# Fitting a minibinder to adenylate kinase

How does a small protein hold on to a surface that is greasy in one place and crowded with charges in the next? This site on a Flavobacteriaceae adenylate kinase posed that problem, with leucines and methionines lying among lysines, arginines and carboxylates. Our binder was a three-helix protein of 63 residues. Every complex here was a computer model, and every binding outcome a prediction drawn from it.

The target sequence: MRKLNILFLDFGLSKDKTESALSYELNSSVFNLGKSLREQLRKDDDLGKEMMKLLDSGKMLTTDIIGKFISKNLKEIDDNVLLAEYPRTVEQFNGLKKVLITENIEIENIWYFKQNEPKTFMKEHFENPKQRQWVDKYGSEIIDNWKTKFKERSEQITEIKKASDEYNWKVIEMDFVADLSTEYIQQRIKDCA

The starting binder: MSEEEIQAAIRIIKEILVHSDDDEDDDDLVDLLISPNSPNWLPILQNFLKIILKKYKKKIKKR

Backbone model:
């Protein structure tokens, strides 16, 4: 029976480095829902056409269609899985569990990389030259948008955690460093394991 | 936002995902397409669209 681990990240932490570090330590293949969805929407297959029909009519993707998409990707991965950027709601988590039963995949652990110092991180993040360009170009509203997204992401993860207490959650509290190395993240994972 | 405005926003987000090579925004855009049930979803969408439409308008003109 294949194992699946779920990765939750507070907004602002490096997705790529954390995914790479955790997938290495778990000997798993990464399934990042956001990246895979972009690729699926570009495909001229039946699923891509079904998604585009819904989106072209101005409708959101349903949990059923997302379930089909997840099932397709899980079949194409011949390995243990590290799932990133999904679920985002309790409803989606419950839908995911049904898909995993059908695919004969067991949830092993749920990993939550938690940002300890969001105010310090935000200050240093917006002092970065690239991000300063964004503030200069689009105005200070991007700072307020960042705060809202951080709060919403943290609340989403908390709600899922409350609804999933039968699963083994590994909470890793991250020190604030805007440019954490993969090796540092790997050591934090090993210390938690 | 009216129902028509929301539908138009979804189509714009889809166009960005399909035609943009910049995947920095993928989490944000995907989140807007799959998680509509947040109590604060509508204000968040409105603020985000101000920023994304400025960026997307530039990319559309390049095409």

Each design added mutations to the best binder so far, which we will call the parent. They came in pairs, so neither could be judged alone.

## 1. Ile10 to Asp and Leu32 to Tyr

Set against the parent, the variant with Ile10 to Asp and Leu32 to Tyr was predicted to be a far weaker binder. It could not be placed reliably on the target. In the first helix, Ile10 had rested against target Leu55, Gly58, Lys59 and Met60, while Leu32 only grazed Met60. Burying a carboxylate in that largely nonpolar patch was plausibly costly.

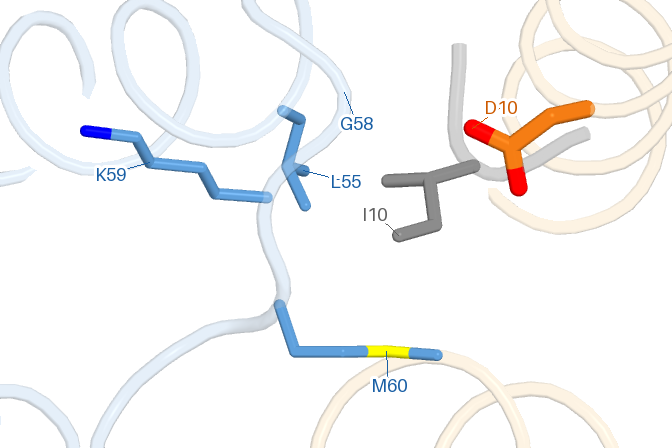
Binder Ile10 to Asp beside target Leu55, Gly58, Lys59 and Met60, with the old side chain gray, the new one orange and the target's residues blue. These views use one predicted model apiece and draw its polar contacts as dashes; only those that persist from model to model count as bonds in the text.

## 2. Ile10 to Leu and Ile16 to Leu

Modeling suggested that, upon changing Ile10 to Leu and Ile16 to Leu, the binder lost affinity. Leu10 still met target Gly58 and Met60, but no longer Leu55 or Lys59. Leu16 gave up a marginal contact with target Arg38. Since these side chains are isomers, shape seemed to matter as well as greasiness.

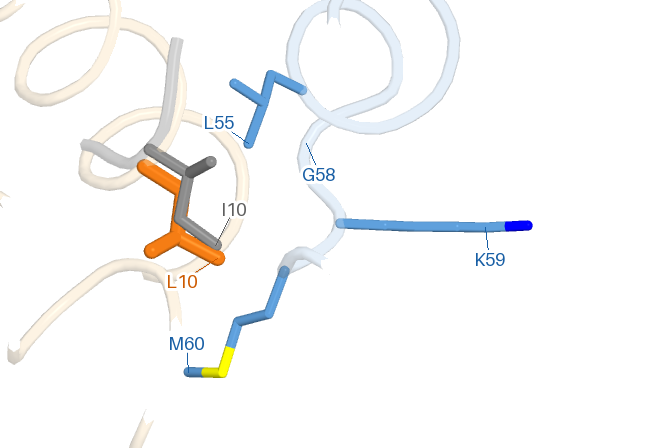
Binder Ile10 to Leu, with target Leu55, Gly58, Lys59 and Met60.

## 3. Asp31 to Ser and Leu33 to Glu

With Asp31 to Ser and Leu33 to Glu introduced, predicted affinity fell steeply. No dependable binding mode emerged. In the parent's second helix, Asp31 formed a salt bridge with target Arg88, and Leu33 touched target Leu55 while hydrogen bonding, backbone to backbone, with Leu61. Removing a matched charge and putting another beside a leucine could both have hurt.

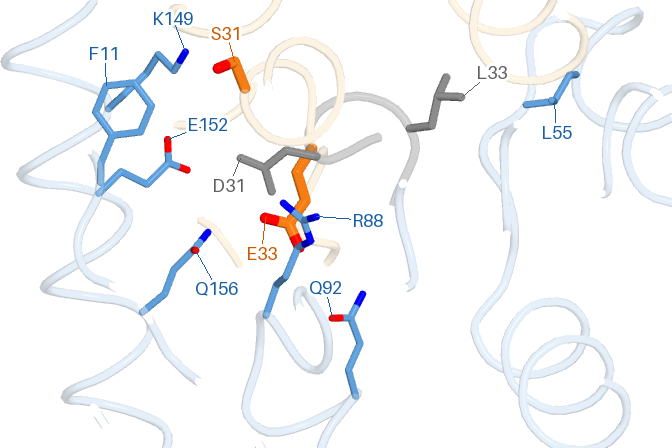
Binder Asp31 to Ser and Leu33 to Glu, laid onto the earlier design's pose, with target residues including Leu55 and Arg88.

## 4. Asp27 to Asn and Leu33 to Phe

The variant carrying Asp27 to Asn and Leu33 to Phe was a weaker binder than the parent in the prediction. Asn27 left target Lys15 and Glu85 for Gly34 and Lys35, although binder Asp28 now paired with Lys15 and came near the like charge of Glu85. Phe33 kept the backbone bond and lay against target Leu55 and Leu61. These contacts offered no clear explanation.

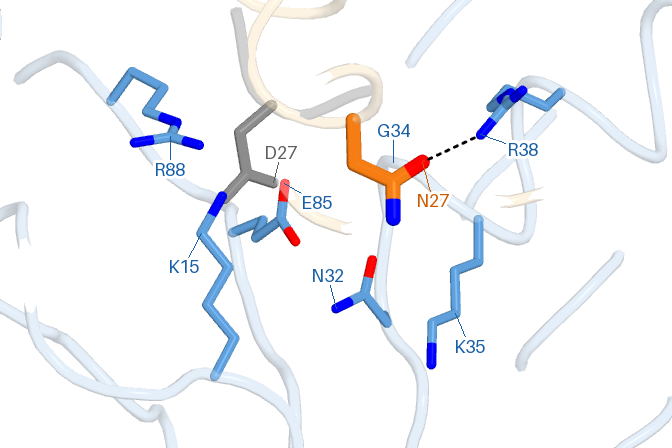
Binder Asp27 to Asn, with target residues including Lys15, Gly34, Lys35 and Glu85.

## 5. Asp26 to Arg and Lys58 to Glu

Upon mutation of Asp26 to Arg and Lys58 to Glu, the modeled binder gained affinity. Arg26 traded a salt bridge with target Arg38 for one with Glu85 and lay along Gly34 and Lys35, despite the positive charges nearby. Binder Asp23 took over the pairing with Arg38. In the third helix, Glu58 made no lasting contact but removed a likely repulsion from target Lys137. This design became the parent.

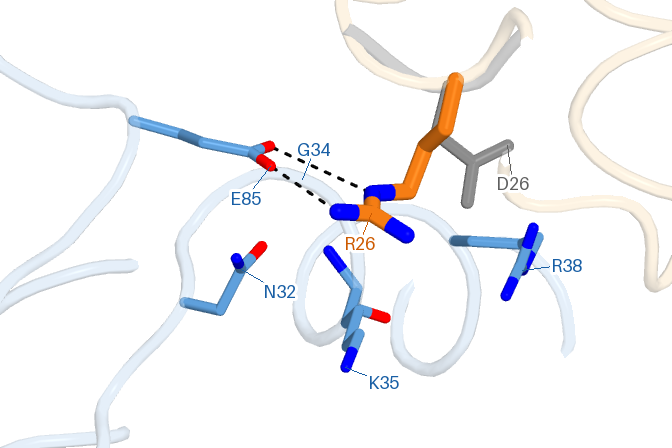
Binder Asp26 to Arg, with target Asn32, Gly34, Lys35, Arg38 and Glu85.

## 6. Lys14 to Arg and Asp23 to Asn

With Lys14 to Arg and Asp23 to Asn in place, computed affinity dropped. Arg14 reproduced the lysine's contacts, lying against target Met52 and Leu55 and pairing with Asp56. In the loop, Asn23 reduced the salt bridge with target Arg38 to a hydrogen bond. The missing charge was the more visible suspect, though arginine's broader tip may also have fitted less well.

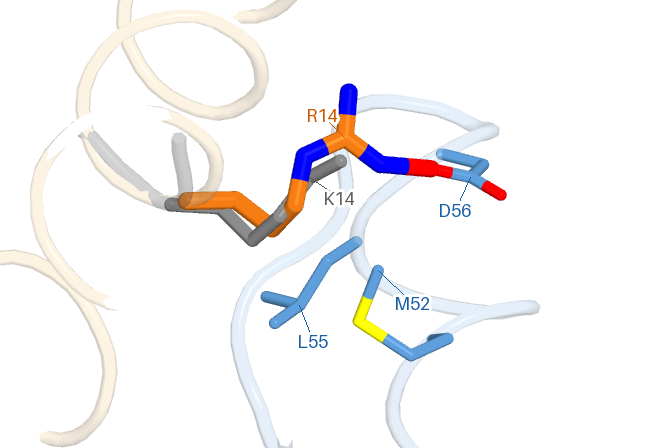
Binder Lys14 to Arg, with target Met52, Leu55 and Asp56.

## 7. Arg11 to Leu and Lys55 to Phe

The Arg11 to Leu, Lys55 to Phe variant was predicted to bind far more weakly than the parent. Leu11 still touched target Asp56. Phe55 stayed against target Tyr138 but lost Trp134, and the backbone of binder Asp22 let go of target Arg38. Lysine's flexible chain may have suited the aromatic pair better, but these modest changes hardly explained so large a loss.

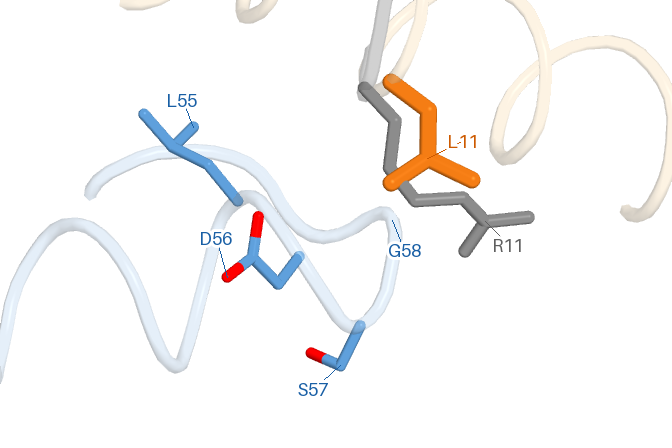
Binder Arg11 to Leu, with target Leu55, Asp56, Ser57 and Gly58.

## 8. Leu33 to Met and Ile34 to Val

Modeling indicated that, with Leu33 to Met and Ile34 to Val, the binder lost much of its affinity. Ile34 had nestled among target Leu61, Ile66, Tyr86 and Arg88, with its backbone bonded to Gln92. Valine, one carbon shorter, merely brushed Gln92. Met33 reached target Leu37 and Leu61 but lost the backbone bond. Together they apparently loosened a closely fitted anchor.

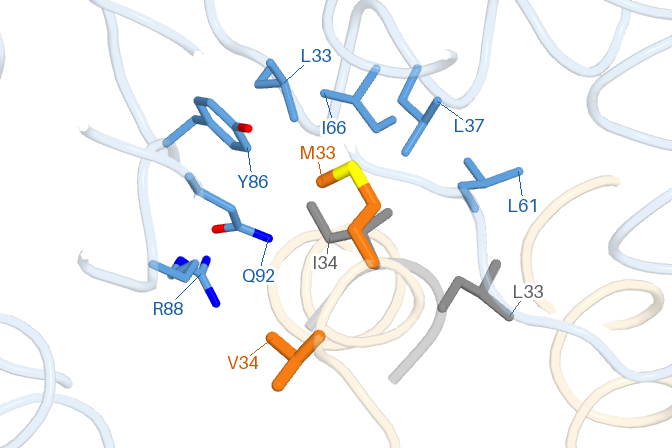
Binder Leu33 to Met and Ile34 to Val, with target residues including Leu37, Leu61, Ile66, Tyr86 and Gln92.

## 9. Arg11 to Trp and Asn37 to Arg

With Arg11 to Trp and Asn37 to Arg introduced, predicted affinity held about steady. Trp11 leaned on target Asp56 as arginine had, and loop residue 37 still only skimmed target Met60. Such tolerance suggested that both positions lay at the rim of the interface. The parent was kept.

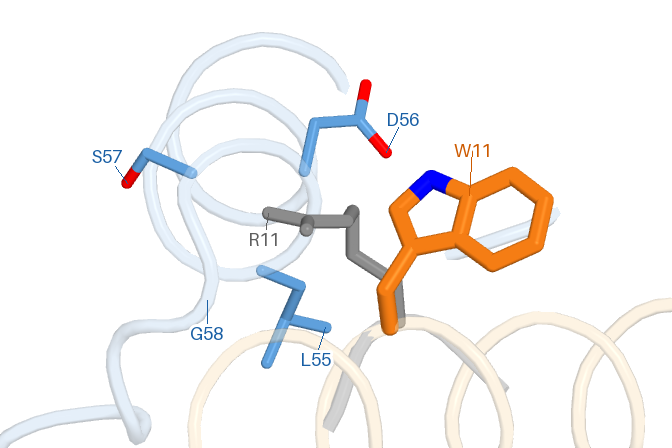
Binder Arg11 to Trp, with target Leu55, Asp56, Ser57 and Gly58.

## 10. Leu17 to Phe and Lys54 to Arg

Compared with the parent, the Leu17 to Phe, Lys54 to Arg variant was a stronger predicted binder. Leu17 had touched only target Arg38, whereas the phenyl ring spread across Leu37, Arg38 and Leu41, and its backbone bonded to Arg38. Arg54 kept the contact with target Tyr138 and added a salt bridge to Glu141. Fuller packing and the new ion pair could each have helped, and both mutations were carried forward.

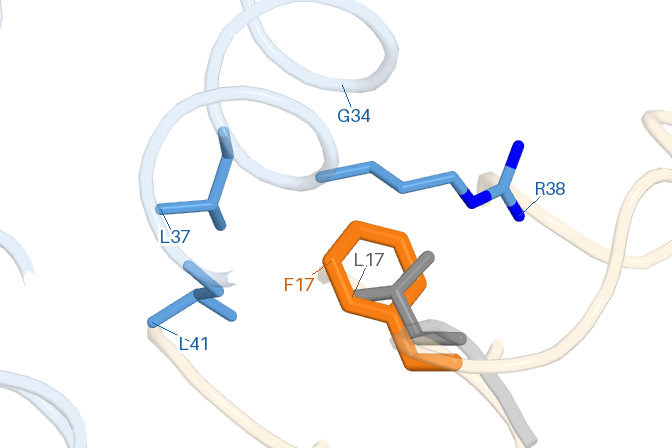
Binder Leu17 to Phe, with target Gly34, Leu37, Arg38 and Leu41.

## 11. Asp28 to Ile and Ile44 to Arg

The models suggested that, after Asp28 to Ile and Ile44 to Arg, the binder roughly retained its affinity. Ile28 surrendered a salt bridge with target Lys149 and scarcely reached that residue. Arg44 turned a glancing contact with target Glu152 into a salt bridge. The loss and gain may have cancelled, and the parent stayed.

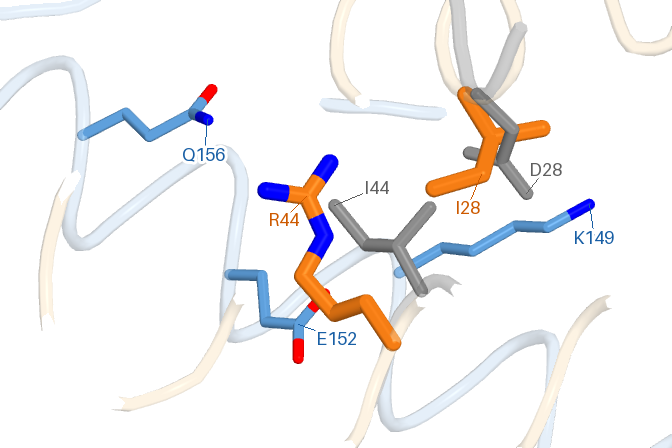
Binder Asp28 to Ile and Ile44 to Arg, with target Lys149, Glu152 and Gln156.

## 12. Asp28 to Ile and Phe48 to His

When Asp28 to Ile was combined with Phe48 to His, computed affinity rose. Phe48 had made no persistent contact. Histidine hydrogen bonded to target Asn145 and Glu152 and sat against Thr148 and Lys149, as suits a polar ring on a polar helix face. Ile28 now also rested on Lys149. The previous design pointed toward histidine as the main contributor, without isolating it. This became the new parent.

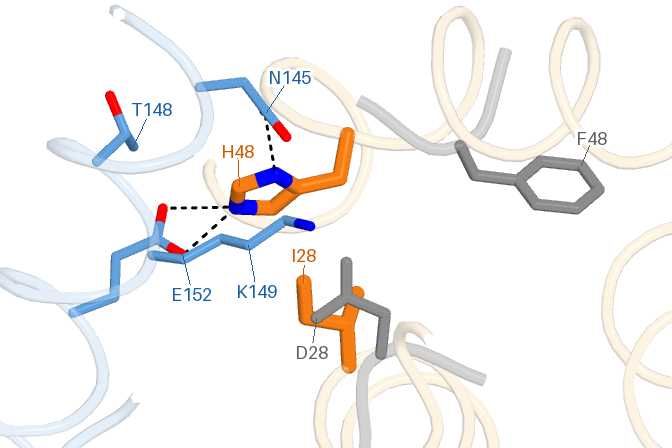
Binder Asp28 to Ile and Phe48 to His, with target Asn145, Thr148, Lys149 and Glu152.

## 13. Arg11 to Gly and Leu33 to Asn

The variant with Arg11 to Gly and Leu33 to Asn was predicted to be much weaker than its parent. Its position on the target was uncertain. Arg11 had touched target Asp56, and Leu33 had made the backbone bond to Leu61. Glycine may have destabilized the first helix, while asparagine may have been too polar for the surroundings of position 33.

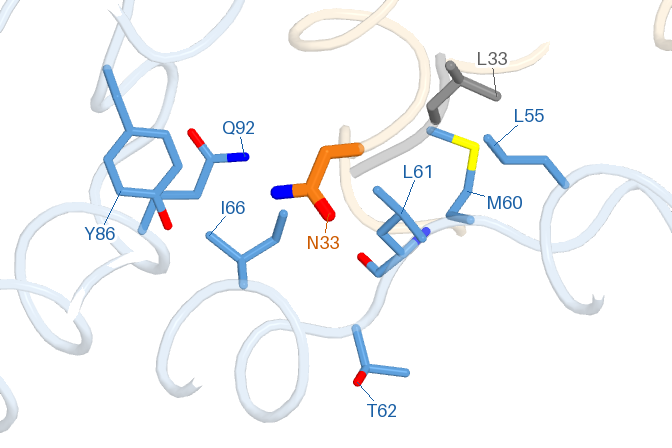
Binder Leu33 to Asn, with target residues including Leu55, Met60 and Leu61.

## 14. Lys14 to Gln and Arg54 to Tyr

Upon changing Lys14 to Gln and Arg54 to Tyr, the binder lost affinity in the model. Gln14 kept target Leu55 but lost Met52 and the salt bridge to Asp56. Tyr54 moved from target Tyr138 and Glu141 to Trp134 and Lys137. Each mutation removed a positive charge facing a carboxylate, a likely source of the decline.

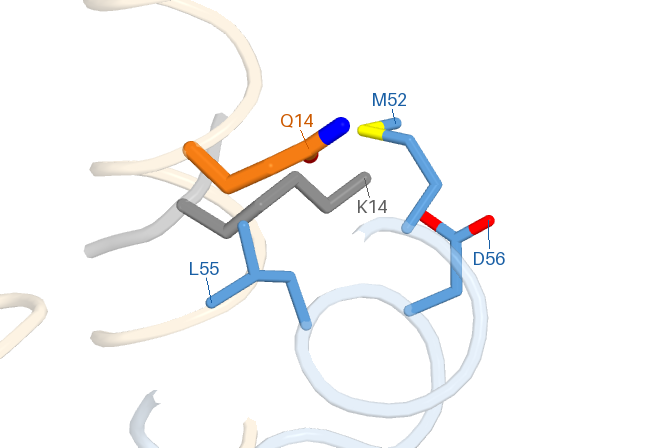
Binder Lys14 to Gln, with target Met52, Leu55 and Asp56.

## 15. Asp31 to Gln and Asn37 to Leu

With Asp31 to Gln and Asn37 to Leu introduced, expected affinity fell. Gln31 still hydrogen bonded to target Arg88 and Gln156, but could not form the salt bridge with Arg88. Leu37 lost a faint contact with target Glu91. A neutral amide seemed an incomplete substitute for the carboxylate.

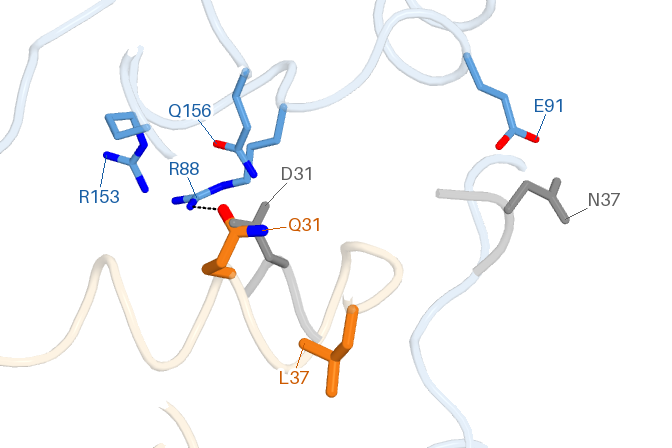
Binder Asp31 to Gln and Asn37 to Leu, with target Arg88, Glu91, Arg153 and Gln156.

## 16. Val18 to Leu and Arg54 to Leu

Set against the parent, the Val18 to Leu, Arg54 to Leu variant was a weaker binder by prediction. Leu18 preserved valine's contact with target Leu41 and its backbone bond to Arg42. Leu54 stayed on target Tyr138 without the salt bridge to Glu141, and binder Asp23 and Asp25 lost their pairings with target Arg38 and Lys149. Lost charge interactions again offered a reasonable explanation.

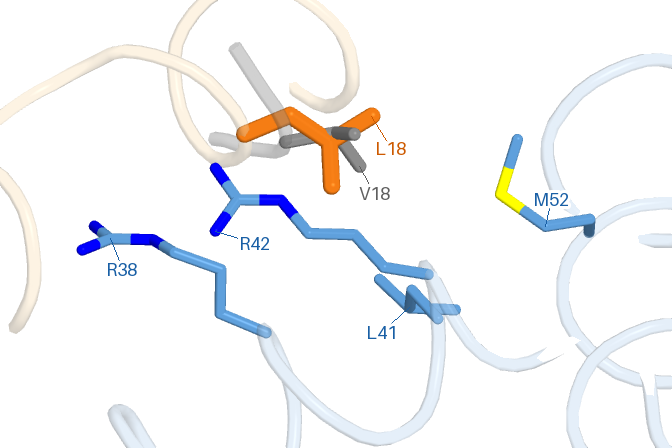
Binder Val18 to Leu, with target Arg38, Leu41, Arg42 and Met52.

## 17. Asp31 to Arg and Leu33 to Tyr

Modeling suggested that, upon Asp31 to Arg and Leu33 to Tyr, the binder lost a great deal of affinity. No trustworthy arrangement of the complex was found. The mutations put a positive charge where aspartate had paired with target Arg88, and a bulky phenol at the backbone link to Leu61. Repulsion, crowding or both could have been responsible.

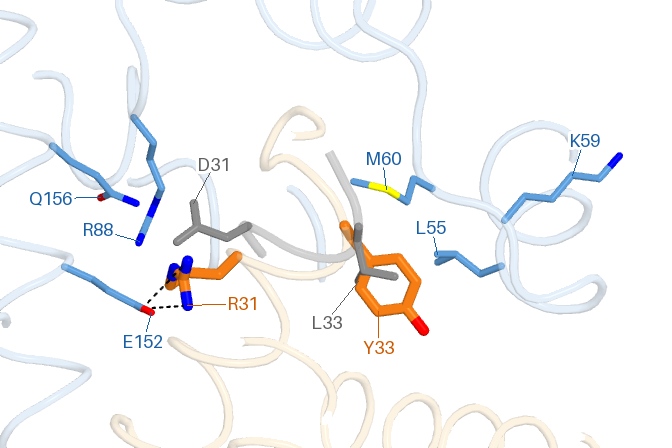
Binder Asp31 to Arg and Leu33 to Tyr, with target residues including Leu55, Met60, Arg88 and Gln156.

## 18. Asp23 to Leu and Trp41 to Tyr

With Asp23 to Leu and Trp41 to Tyr, predicted affinity went down. Leu23 lay against target Arg38 but could not balance its charge. Tyr41 still met target Met60, with a smaller ring. As with asparagine earlier, neutralizing position 23 accompanied a loss, consistent with a useful salt bridge there.

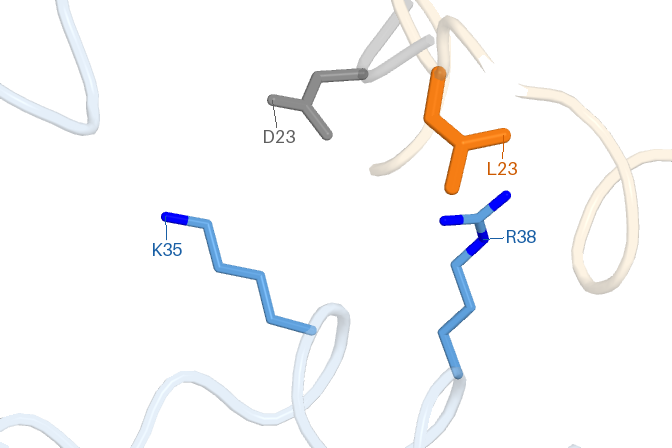
Binder Asp23 to Leu, with target Lys35 and Arg38.

## What the predictions favored

The best binder was design 12, predicted to bind far more strongly than the start, with a confidently modeled interface. It carried Leu17 to Phe, Asp26 to Arg, Asp28 to Ile, Phe48 to His, Lys54 to Arg and Lys58 to Glu.

Its sequence: MSEEEIQAAIRIIKEIFVHSDDDEDRDILVDLLISPNSPNWLPILQNHLKIILRKYKEKIKKR

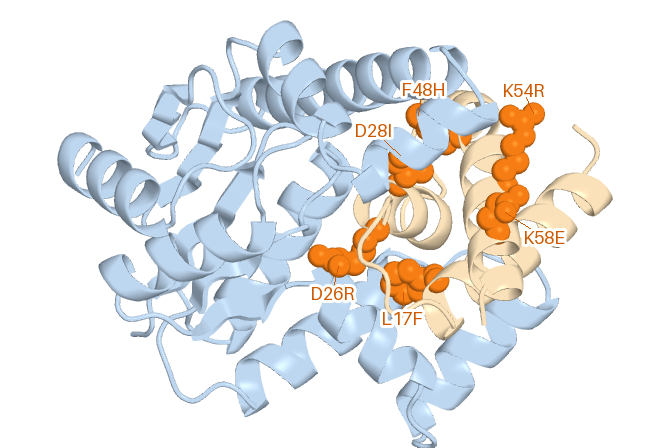
The final complex, with the target pale blue, the binder pale orange and the side chains that differ from the start as orange spheres.

With the caution that mutations were only tested in pairs, the predictions favored closely fitted nonpolar side chains on the binder: Ile10 against target Met60, Phe17 across Leu37, Arg38 and Leu41, and Ile34 among Leu61, Ile66 and Tyr86. They also favored keeping Leu33, whose backbone bonded to target Leu61, since every design that replaced it fared worse.

Around that core, they favored matched charges. Binder Lys14, Arg26 and Arg54 faced target Asp56, Glu85 and Glu141, while binder Asp23, Asp31 and, in the final model, Glu58 faced target Arg38, Arg88 and Lys137. Position 48 suited a hydrogen-bonding ring that could reach target Asn145 and Glu152.

The changes to avoid, by these predictions, were putting charges into the nonpolar patch, reshaping the isoleucines at binder positions 10 and 34, and neutralizing or reversing the charges at 14, 23, 31 and 54.